# Mutations in an antibody Fv directed at a Megasphaera helix-turn-helix protein

The binder covers a short helix, the loop leading into it and part of a second helix on a DNA-binding helix-turn-helix protein from Megasphaera. All structures and outcomes here come from computational prediction, not from experiment.

Target: MPKVNLEFIKKRRKELHITQAEMATALGLSSSSGYNHYENGNRRFTANIMPMMAKILKCSIENLYT

Starting Fv: VH: QVQLQQPGAELVKPGASVKLSCKASGYTFTGYFMHWVKQRPGRGLEWIGRIAPDDGGAAYNEKFKSKATLQVDKPSSTAYMQLSSLTSEDSAVYYCARTGGRDPTRLDYWGQGTTLTVSS VL: QAVVTQESALTTSPGETVTLTCRSSTGAVTTGHAANWVQEKPDHLFTGLIGGTSNRIPGVPARFSGSLIGDKAALTITGGQTEDEAIYFCALFQIPRWVFGGGTKLTVL

Folding the sequences together gives this model.
């Protein structure tokens, strides 16, 4: 089963100079700490978010998985 | 009260550089992003970039990456934008505006703008 | 890069309700665009009105409200006043940048 590549997501976000608060805003999440829980692996990214994640991070959906 | 203070005008020659200032007061400076916006008559507003004053991390509109450099001076609560290699296309009014660092959804307070004139 | 489009001009009368709209070339405006509305008065006096689609900035009169209507962001002025004559810009967050519309000149007659 493919697994979300949290290391890639974090690295790519930082390369693009995007803060976790900005990610939360663009994804429609209620707070930056909510995004932090996803990026740290404390909470699973949902499948419906992943297409927007790929758009924000300027990568393919396949890049978001190992 | 939140205030963003900018000089009213700057007159510079083509080819030079200029450093525009935005002095913040009435809030915790390091808790907010500072944004810079360009306004030319009849051309609307263009977002240049924003800087996080706590760590100096900046994001830019690709159009302005080679033109603008954003900086902050925390002790004076002042944001700066340096514009290089000035041409007549850089003549505009430049505003600073802020958003929250934890909630970047509102461009709530704006400076009065600095009118930059690049004259040959 | 997205183009953000607003009505170029609208006319209203004191006491009337008017709605300004803000459209993105990339598709429907969502809460993720955190639509902002900013008022410009002479001489280059900019005042934030609404951010995050619908959140009024402190001190802004209650007659200003923000919403999503269909695929657009909207600023509604309920019971407009003569001092509301101004240019209104919308800005959409298209991470990590903000993209401004061309502005709507509101005339109150």
């Amino acid at each position: 089963m493919p697994k979300v590549n949290l290391e890639f997501i974090k690295k790519r976000r930082k390369e693009l100079h995007i803060t976790q608060a900005e990610m939360a805003t663009a994804l429609g999440l209620s707070s930056s700490s909510g995004y932090n829980h996803y990026e740290n692996g404390n909470r699973r990214f949902t499948a419906n978010i992943m297409p927007m994640m790929a758009k924000i991070l300027k990568c393919s959906i396949e890049n978001l998985y190992t | 009260q939140v205030q963003l203070q900018q000089p009213g005008a700057e007159l510079v020659k083509p080819g030079a550089s200029v450093k525009l200032s935005c002095k913040a007061s009435g809030y915790t400076f390091t808790g907010y992003f500072m944004h810079w916006v360009k306004q030319r008559p009849g051309r609307g507003l263009e977002w240049i970039g924003r800087i996080a004053p706590d760590d100096g991390g900046a994001a830019y509109n690709e159009k302005f990456k080679s033109k603008a450099t954003l900086q902050v001076d925390k002790p004076s609560s002042t944001a700066y934008m340096q514009l290089s290699s000035l041409t007549s296309e850089d003549s505009a009014v430049y505003y600073c505006a802020r958003t929250g660092g934890r909630d970047p959804t509102r461009l709530d307070y704006w400076g009065q703008g600095t009118t930059l004139t690049v004259s040959s | 890069q997205a183009v953000v489009t607003q009505e170029s001009a609208l006319t209203t009368s004191p006491g009337e309700t008017v709605t300004l709209t803000c459209r993105s070339s990339t598709g429907a405006v969502t809460t993720g665009h955190a639509a902002n509305w900013v008022q410009e008065k002479p001489d280059h006096l900019f005042t934030g009105l609404i951010g995050g689609t619908s959140n009024r900035i402190p001190g802004v009169p209650a007659r200003f409200s923000g919403s999503l209507i269909g695929d657009k962001a909207a600023l509604t002025i309920t019971g407009g006043q003569t001092e509301d004559e101004a240019i209104y810009f919308c800005a959409l967050f298209q991470i990590p940048r903000w993209v401004f519309g061309g502005g709507t000149k509101l005339t109150v007659l």

Residues labelled heavy or light belong to the binder and are numbered sequentially along each chain; all others belong to the target. Each step is compared with the parent sequence, the best design up to that point.

Step 1. Heavy Arg50→His + light Gly32→Leu changes an arginine in CDR-H2 that forms a salt bridge with Glu22 and a hydrogen bond to the His17 backbone, and a glycine in CDR-L1 that grazes Thr25 and Ala26. The prediction is a far worse binder. No reliable pose emerges. Histidine is shorter than arginine and mostly uncharged, so it may miss both partners, although the leucine could also be responsible.

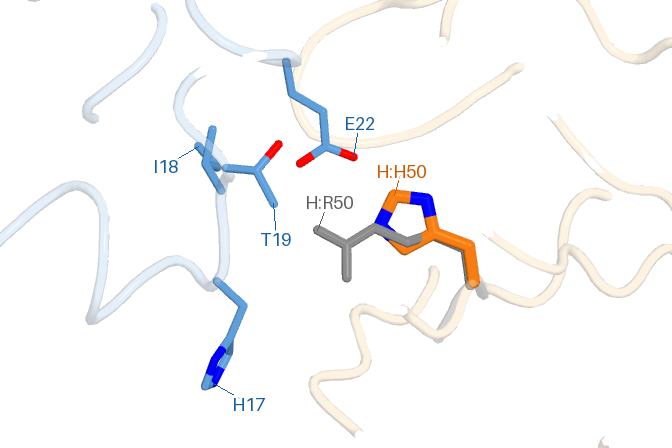
Heavy Arg50→His overlaid on the parent pose near His17, Ile18, Thr19 and Glu22, with the old side chain gray, the new one orange and target residues blue. Dashes in these pictures mark polar contacts in a single prediction; some don't hold up in repeat predictions, and the text doesn't count them.

Step 2. Heavy Arg102→Thr + heavy Arg106→Tyr replaces two CDR-H3 arginines, of which the first brushes Ala21 and Ser32 and the second has no consistent contact. In this variant, the modelled interaction is greatly weakened. The binder has no dependable placement, which such sparse contacts do not explain; loop shape or charge may matter.

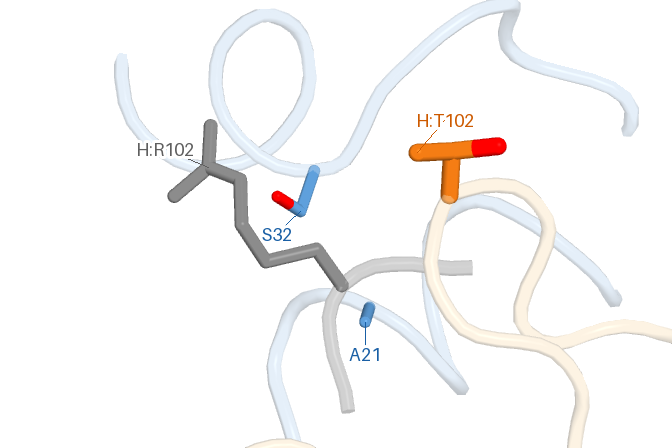
Heavy Arg102→Thr overlaid on the parent pose, with Ala21 and Ser32.

Step 3. Light Gly32→Ser + light Phe93→Lys alters the glycine beside Thr25 and Ala26 and a CDR-L3 ring that rests on Glu22 and Thr25. Bearing these mutations, the Fv is predicted to bind much less strongly. Its pose is uncertain. Lysine could in principle pair with Glu22, but lacks a flat face to lay against the helix; the serine's share is unknown.

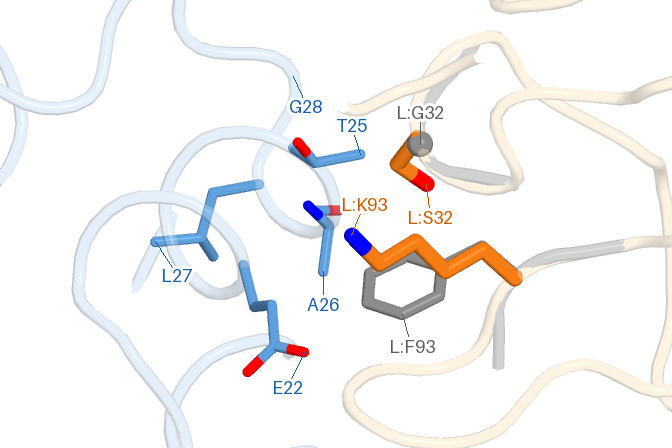
Light Phe93→Lys and light Gly32→Ser overlaid on the parent pose, with Glu22 and Thr25 through Gly28.

Step 4. Light Gly32→Leu + light Phe93→Met changes the same neighbours of Glu22, Thr25 and Ala26. The computed result is a much poorer binder. Again no convincing complex forms. Both replacements are hydrophobic, which suggests that nonpolar character alone is insufficient at this pair of positions.

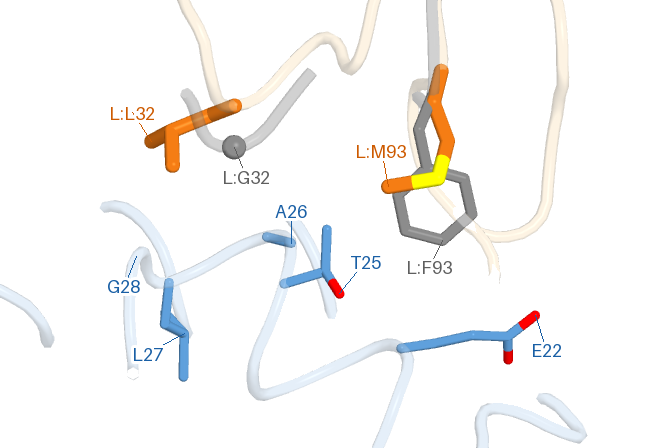
Light Gly32→Leu and light Phe93→Met, with Glu22 and Thr25 through Gly28.

Step 5. Heavy Asp103→Thr + light Ile95→Val changes a CDR-H3 residue with no stable contact and a CDR-L3 residue lodged against Ile18, Glu22, Met23, Ala26 and Ile56. The predicted interaction is strengthened, and the variant becomes the parent sequence. Light Val95 keeps those partners except Met23, light Pro96 now meets Ile18, and heavy Thr103 still has no steady partner. The smaller valine may seat the loop better, or removing a negative charge may help near Glu22; the effects cannot be separated.

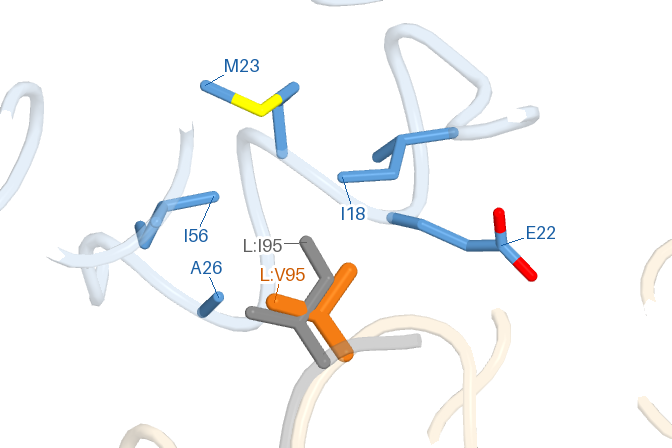
Light Ile95→Val, with Ile18, Glu22, Met23, Ala26 and Ile56.

Step 6. Heavy Arg50→Lys + heavy Arg102→Leu replaces the partner of His17 and Glu22 and an arginine that now skims Ala21, Ser32 and Ser33. The Fv is expected to bind far less strongly. No trustworthy pose is found. Lysine keeps the charge but lacks the forked guanidinium group that can serve two acceptors, a possible cause alongside the change at heavy 102.

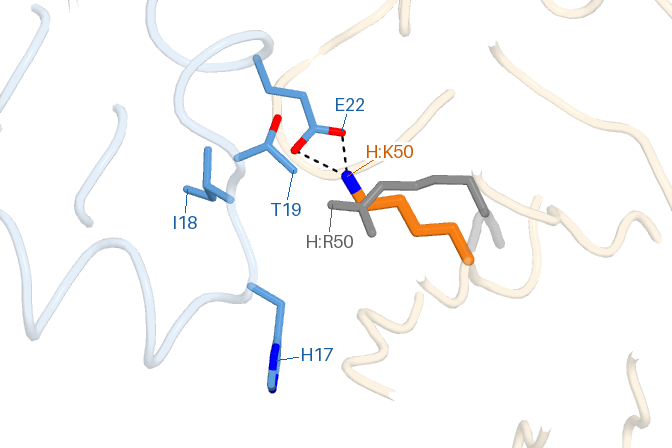
Heavy Arg50→Lys, with His17, Ile18, Thr19 and Glu22.

Step 7. Light Pro96→Ile changes the CDR-L3 proline that lies against Ile18. The prediction is a worse binder. The isoleucine reaches Ile18, Glu22 and Ile56, and heavy Glu62 gains a salt bridge with Lys58, but light Val95 leaves Ile18, Glu22 and Ala26 and picks up Lys55. The new residue appears to displace its neighbour, suggesting that proline holds the loop in a shape that seats the valine.

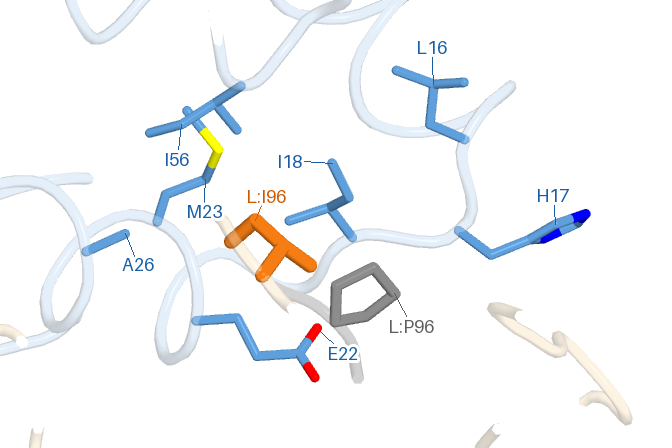
Light Pro96→Ile, with Leu16, His17, Ile18, Glu22, Met23, Ala26 and Ile56.

Step 8. Heavy Pro104→Ser + light Phe93→His changes a CDR-H3 proline that sits on Ala21 and Glu22 and the ring over Glu22 and Thr25. The modelled interaction is severely weakened. The complex has no well-defined arrangement. Both replacements are more polar, and serine also frees the backbone, so either could loosen packing on the helix.

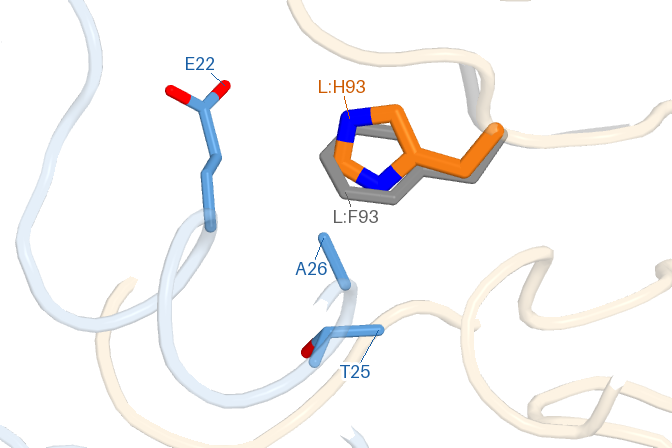
Light Phe93→His, with Glu22, Thr25 and Ala26.

Step 9. Heavy Arg50→Val, on its own, replaces the arginine bonded to Glu22 and the His17 backbone. With this mutation, the Fv is predicted to bind much less strongly. It cannot be placed with confidence. Valine's side chain can form neither bond, and this single change supports reading the arginine as an anchor, consistent with the histidine and lysine variants.

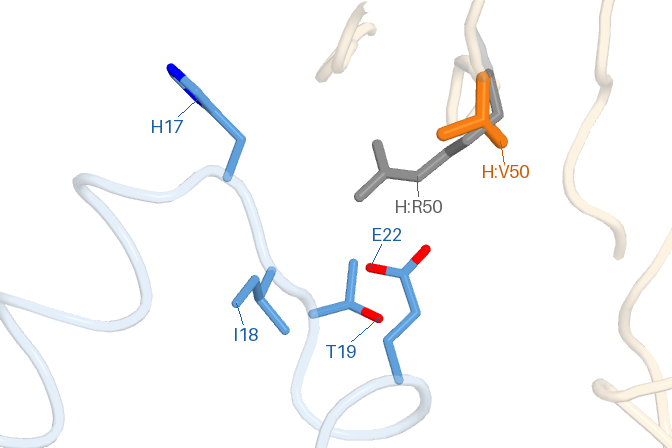
Heavy Arg50→Val overlaid on the parent pose, with His17, Ile18, Thr19 and Glu22.

Step 10. Heavy Arg102→Gln + light Val95→Lys changes the arginine near Ala21, Ser32 and Ser33 and the valine against Ile18, Glu22, Ala26 and Ile56. The computed outcome is a far worse binder. No reliable pose remains. A long, charged lysine probably suits this largely nonpolar patch poorly, though the glutamine may contribute.

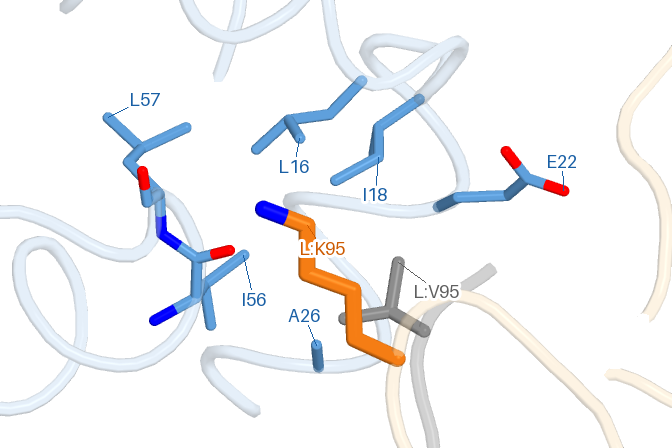
Light Val95→Lys overlaid on the parent pose, with Leu16, Ile18, Glu22, Ala26, Ile56 and Leu57.

Step 11. Heavy Arg102→Asp + light Phe93→Trp reverses the charge near Ala21, Ser32 and Ser33 and enlarges the ring on Glu22 and Thr25. The predicted interaction is sharply weakened. The binding geometry is unresolved. Tryptophan may be too bulky, or heavy 102 may need its arginine.

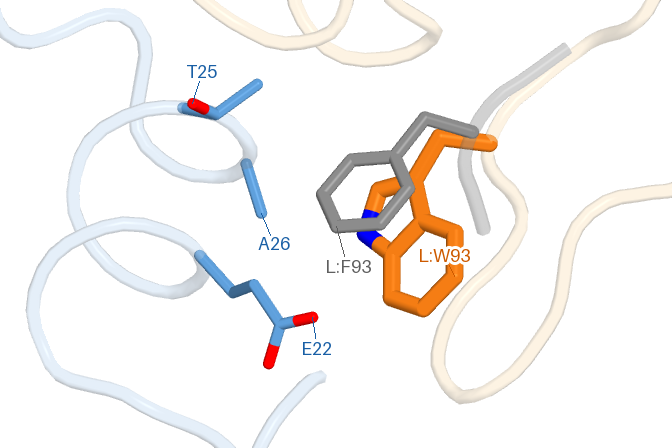
Light Phe93→Trp overlaid on the parent pose, with Glu22, Thr25 and Ala26.

Step 12. Heavy Thr99→Ser + light Gly32→Thr changes a CDR-H3 residue with no lasting contact and the glycine grazing Thr25 and Ala26. The Fv is expected to bind far less strongly. Light Thr32 packs against Ala26 and heavy Ser99 remains without a partner, while heavy Pro104 loses Glu22. Either mutation might shift CDR-H3, but these modest changes do not explain so large a drop.

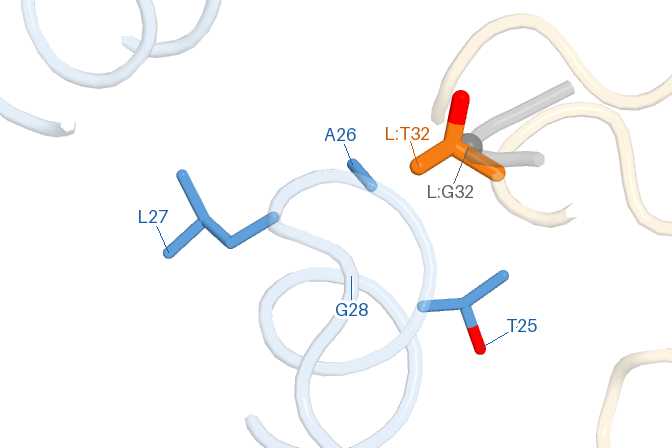
Light Gly32→Thr, with Thr25, Ala26, Leu27 and Gly28.

Step 13. Heavy Ala58→His + light Arg97→Thr changes a CDR-H2 residue in marginal contact with His17 and a CDR-L3 residue with no regular partner. The prediction is a better binder, and both mutations enter the parent sequence. The histidine still only brushes His17, and the threonine makes no steady contact. The contacts therefore leave the gain unexplained, and neither mutation can be credited alone.

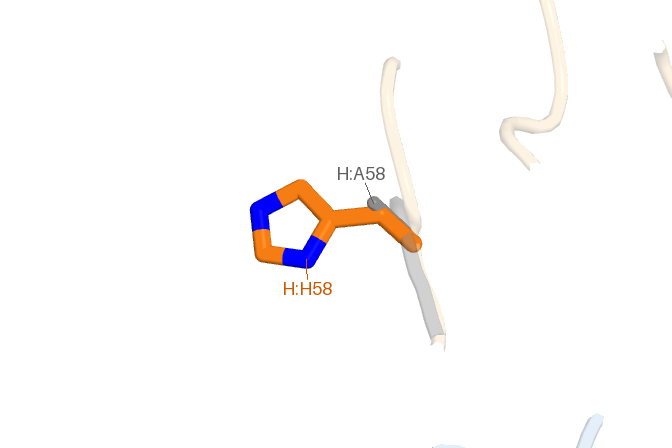
Heavy Ala58→His, with no target residue close enough to be drawn.

Step 14. Heavy Arg102→Gly + heavy Pro104→Thr replaces the arginine skimming Ala21 and Ser32 and the proline on Ala21 and Glu22. The modelled interaction is greatly weakened. No credible pose results. Adding a glycine and removing a proline both increase flexibility, which may cost CDR-H3 its fit to the helix.

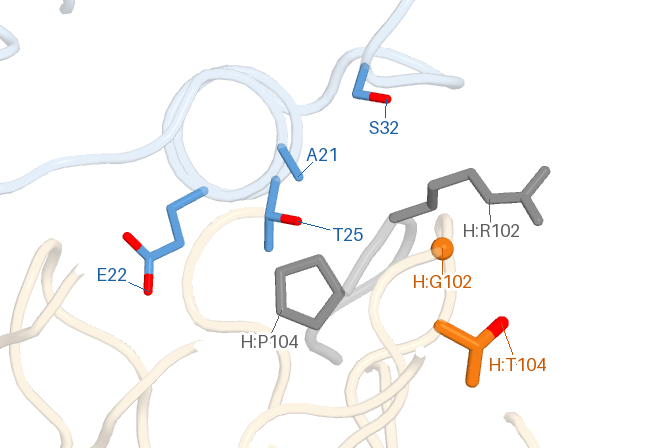
Heavy Pro104→Thr and heavy Arg102→Gly overlaid on the parent pose, with Ala21, Glu22, Thr25 and Ser32.

Step 15. Heavy Thr105→Ser + light Gly32→Met changes a CDR-H3 threonine packed against Thr25 and the glycine beside Thr25 and Ala26. This Fv is predicted to bind less strongly. The serine only grazes Thr25, while the methionine reaches Ala26, Met52 and Ile56. Heavy Phe33 gains Ala21, light Pro96 gains His17, and heavy Arg102 forms a backbone-to-backbone hydrogen bond with Ser32. These additions apparently fail to offset the lost methyl group or a shift caused by the methionine.

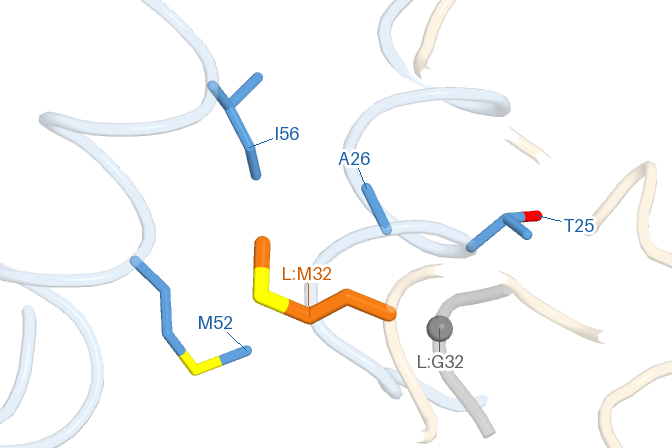
Light Gly32→Met, with Thr25, Ala26, Met52 and Ile56.

Step 16. Heavy Gly101→Thr adds a side chain to a CDR-H3 position that lightly touches Ala21. The computed result is a better binder, and the mutation is kept. Contact with Ala21 stays marginal and does not account for the gain; threonine may help by restricting the loop's backbone.

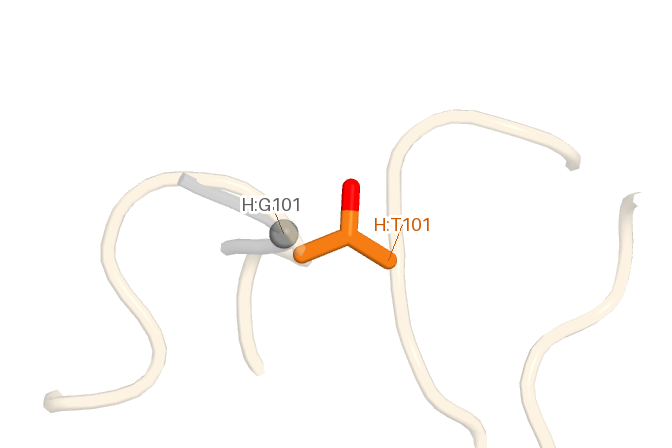
Heavy Gly101→Thr, with no target residue close enough to be drawn.

The best design is the product of step 16, carrying heavy Ala58→His + heavy Gly101→Thr + heavy Asp103→Thr + light Ile95→Val + light Arg97→Thr. It is predicted to bind far better than the starting Fv, with a confidently modelled interface.

Final Fv: VH: QVQLQQPGAELVKPGASVKLSCKASGYTFTGYFMHWVKQRPGRGLEWIGRIAPDDGGHAYNEKFKSKATLQVDKPSSTAYMQLSSLTSEDSAVYYCARTGTRTPTRLDYWGQGTTLTVSS VL: QAVVTQESALTTSPGETVTLTCRSSTGAVTTGHAANWVQEKPDHLFTGLIGGTSNRIPGVPARFSGSLIGDKAALTITGGQTEDEAIYFCALFQVPTWVFGGGTKLTVL

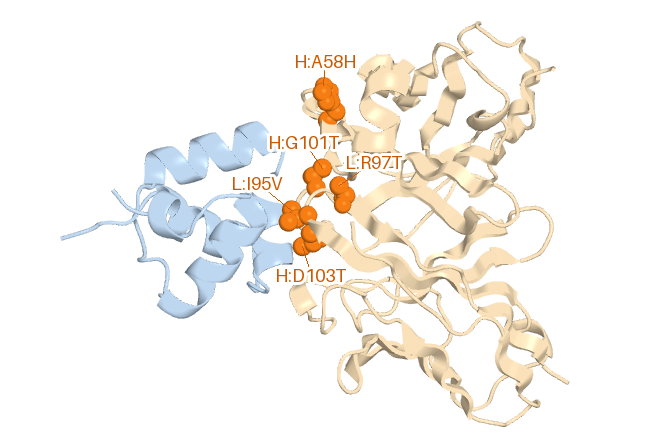
The whole final complex, with the target pale blue, the binder pale orange and side chains that differ from the start as orange spheres.

The predictions favor a binder organized around Glu22, with arginine at heavy 50 bridging it and the His17 backbone. Around this anchor, heavy Phe33 covers Thr19 and Glu22, heavy Pro104 covers Ala21 and Glu22, and heavy Thr105 and light Phe93 meet Thr25. The patch formed by Ile18, Ala26 and Ile56 suits a compact, branched hydrophobic residue such as valine at light 95, with proline beside it at light 96.

They disfavor replacing heavy Arg50 or light Pro96. Variants that alter heavy Arg102, heavy Pro104, heavy Thr105, light Gly32 or light Phe93, or put lysine at light 95, also fare worse, although that evidence comes only from paired mutations. Extra contacts alone are no guide to improvement: the predicted gains come with a slightly smaller side chain at light 95 and with changes at loop positions that hardly meet the target.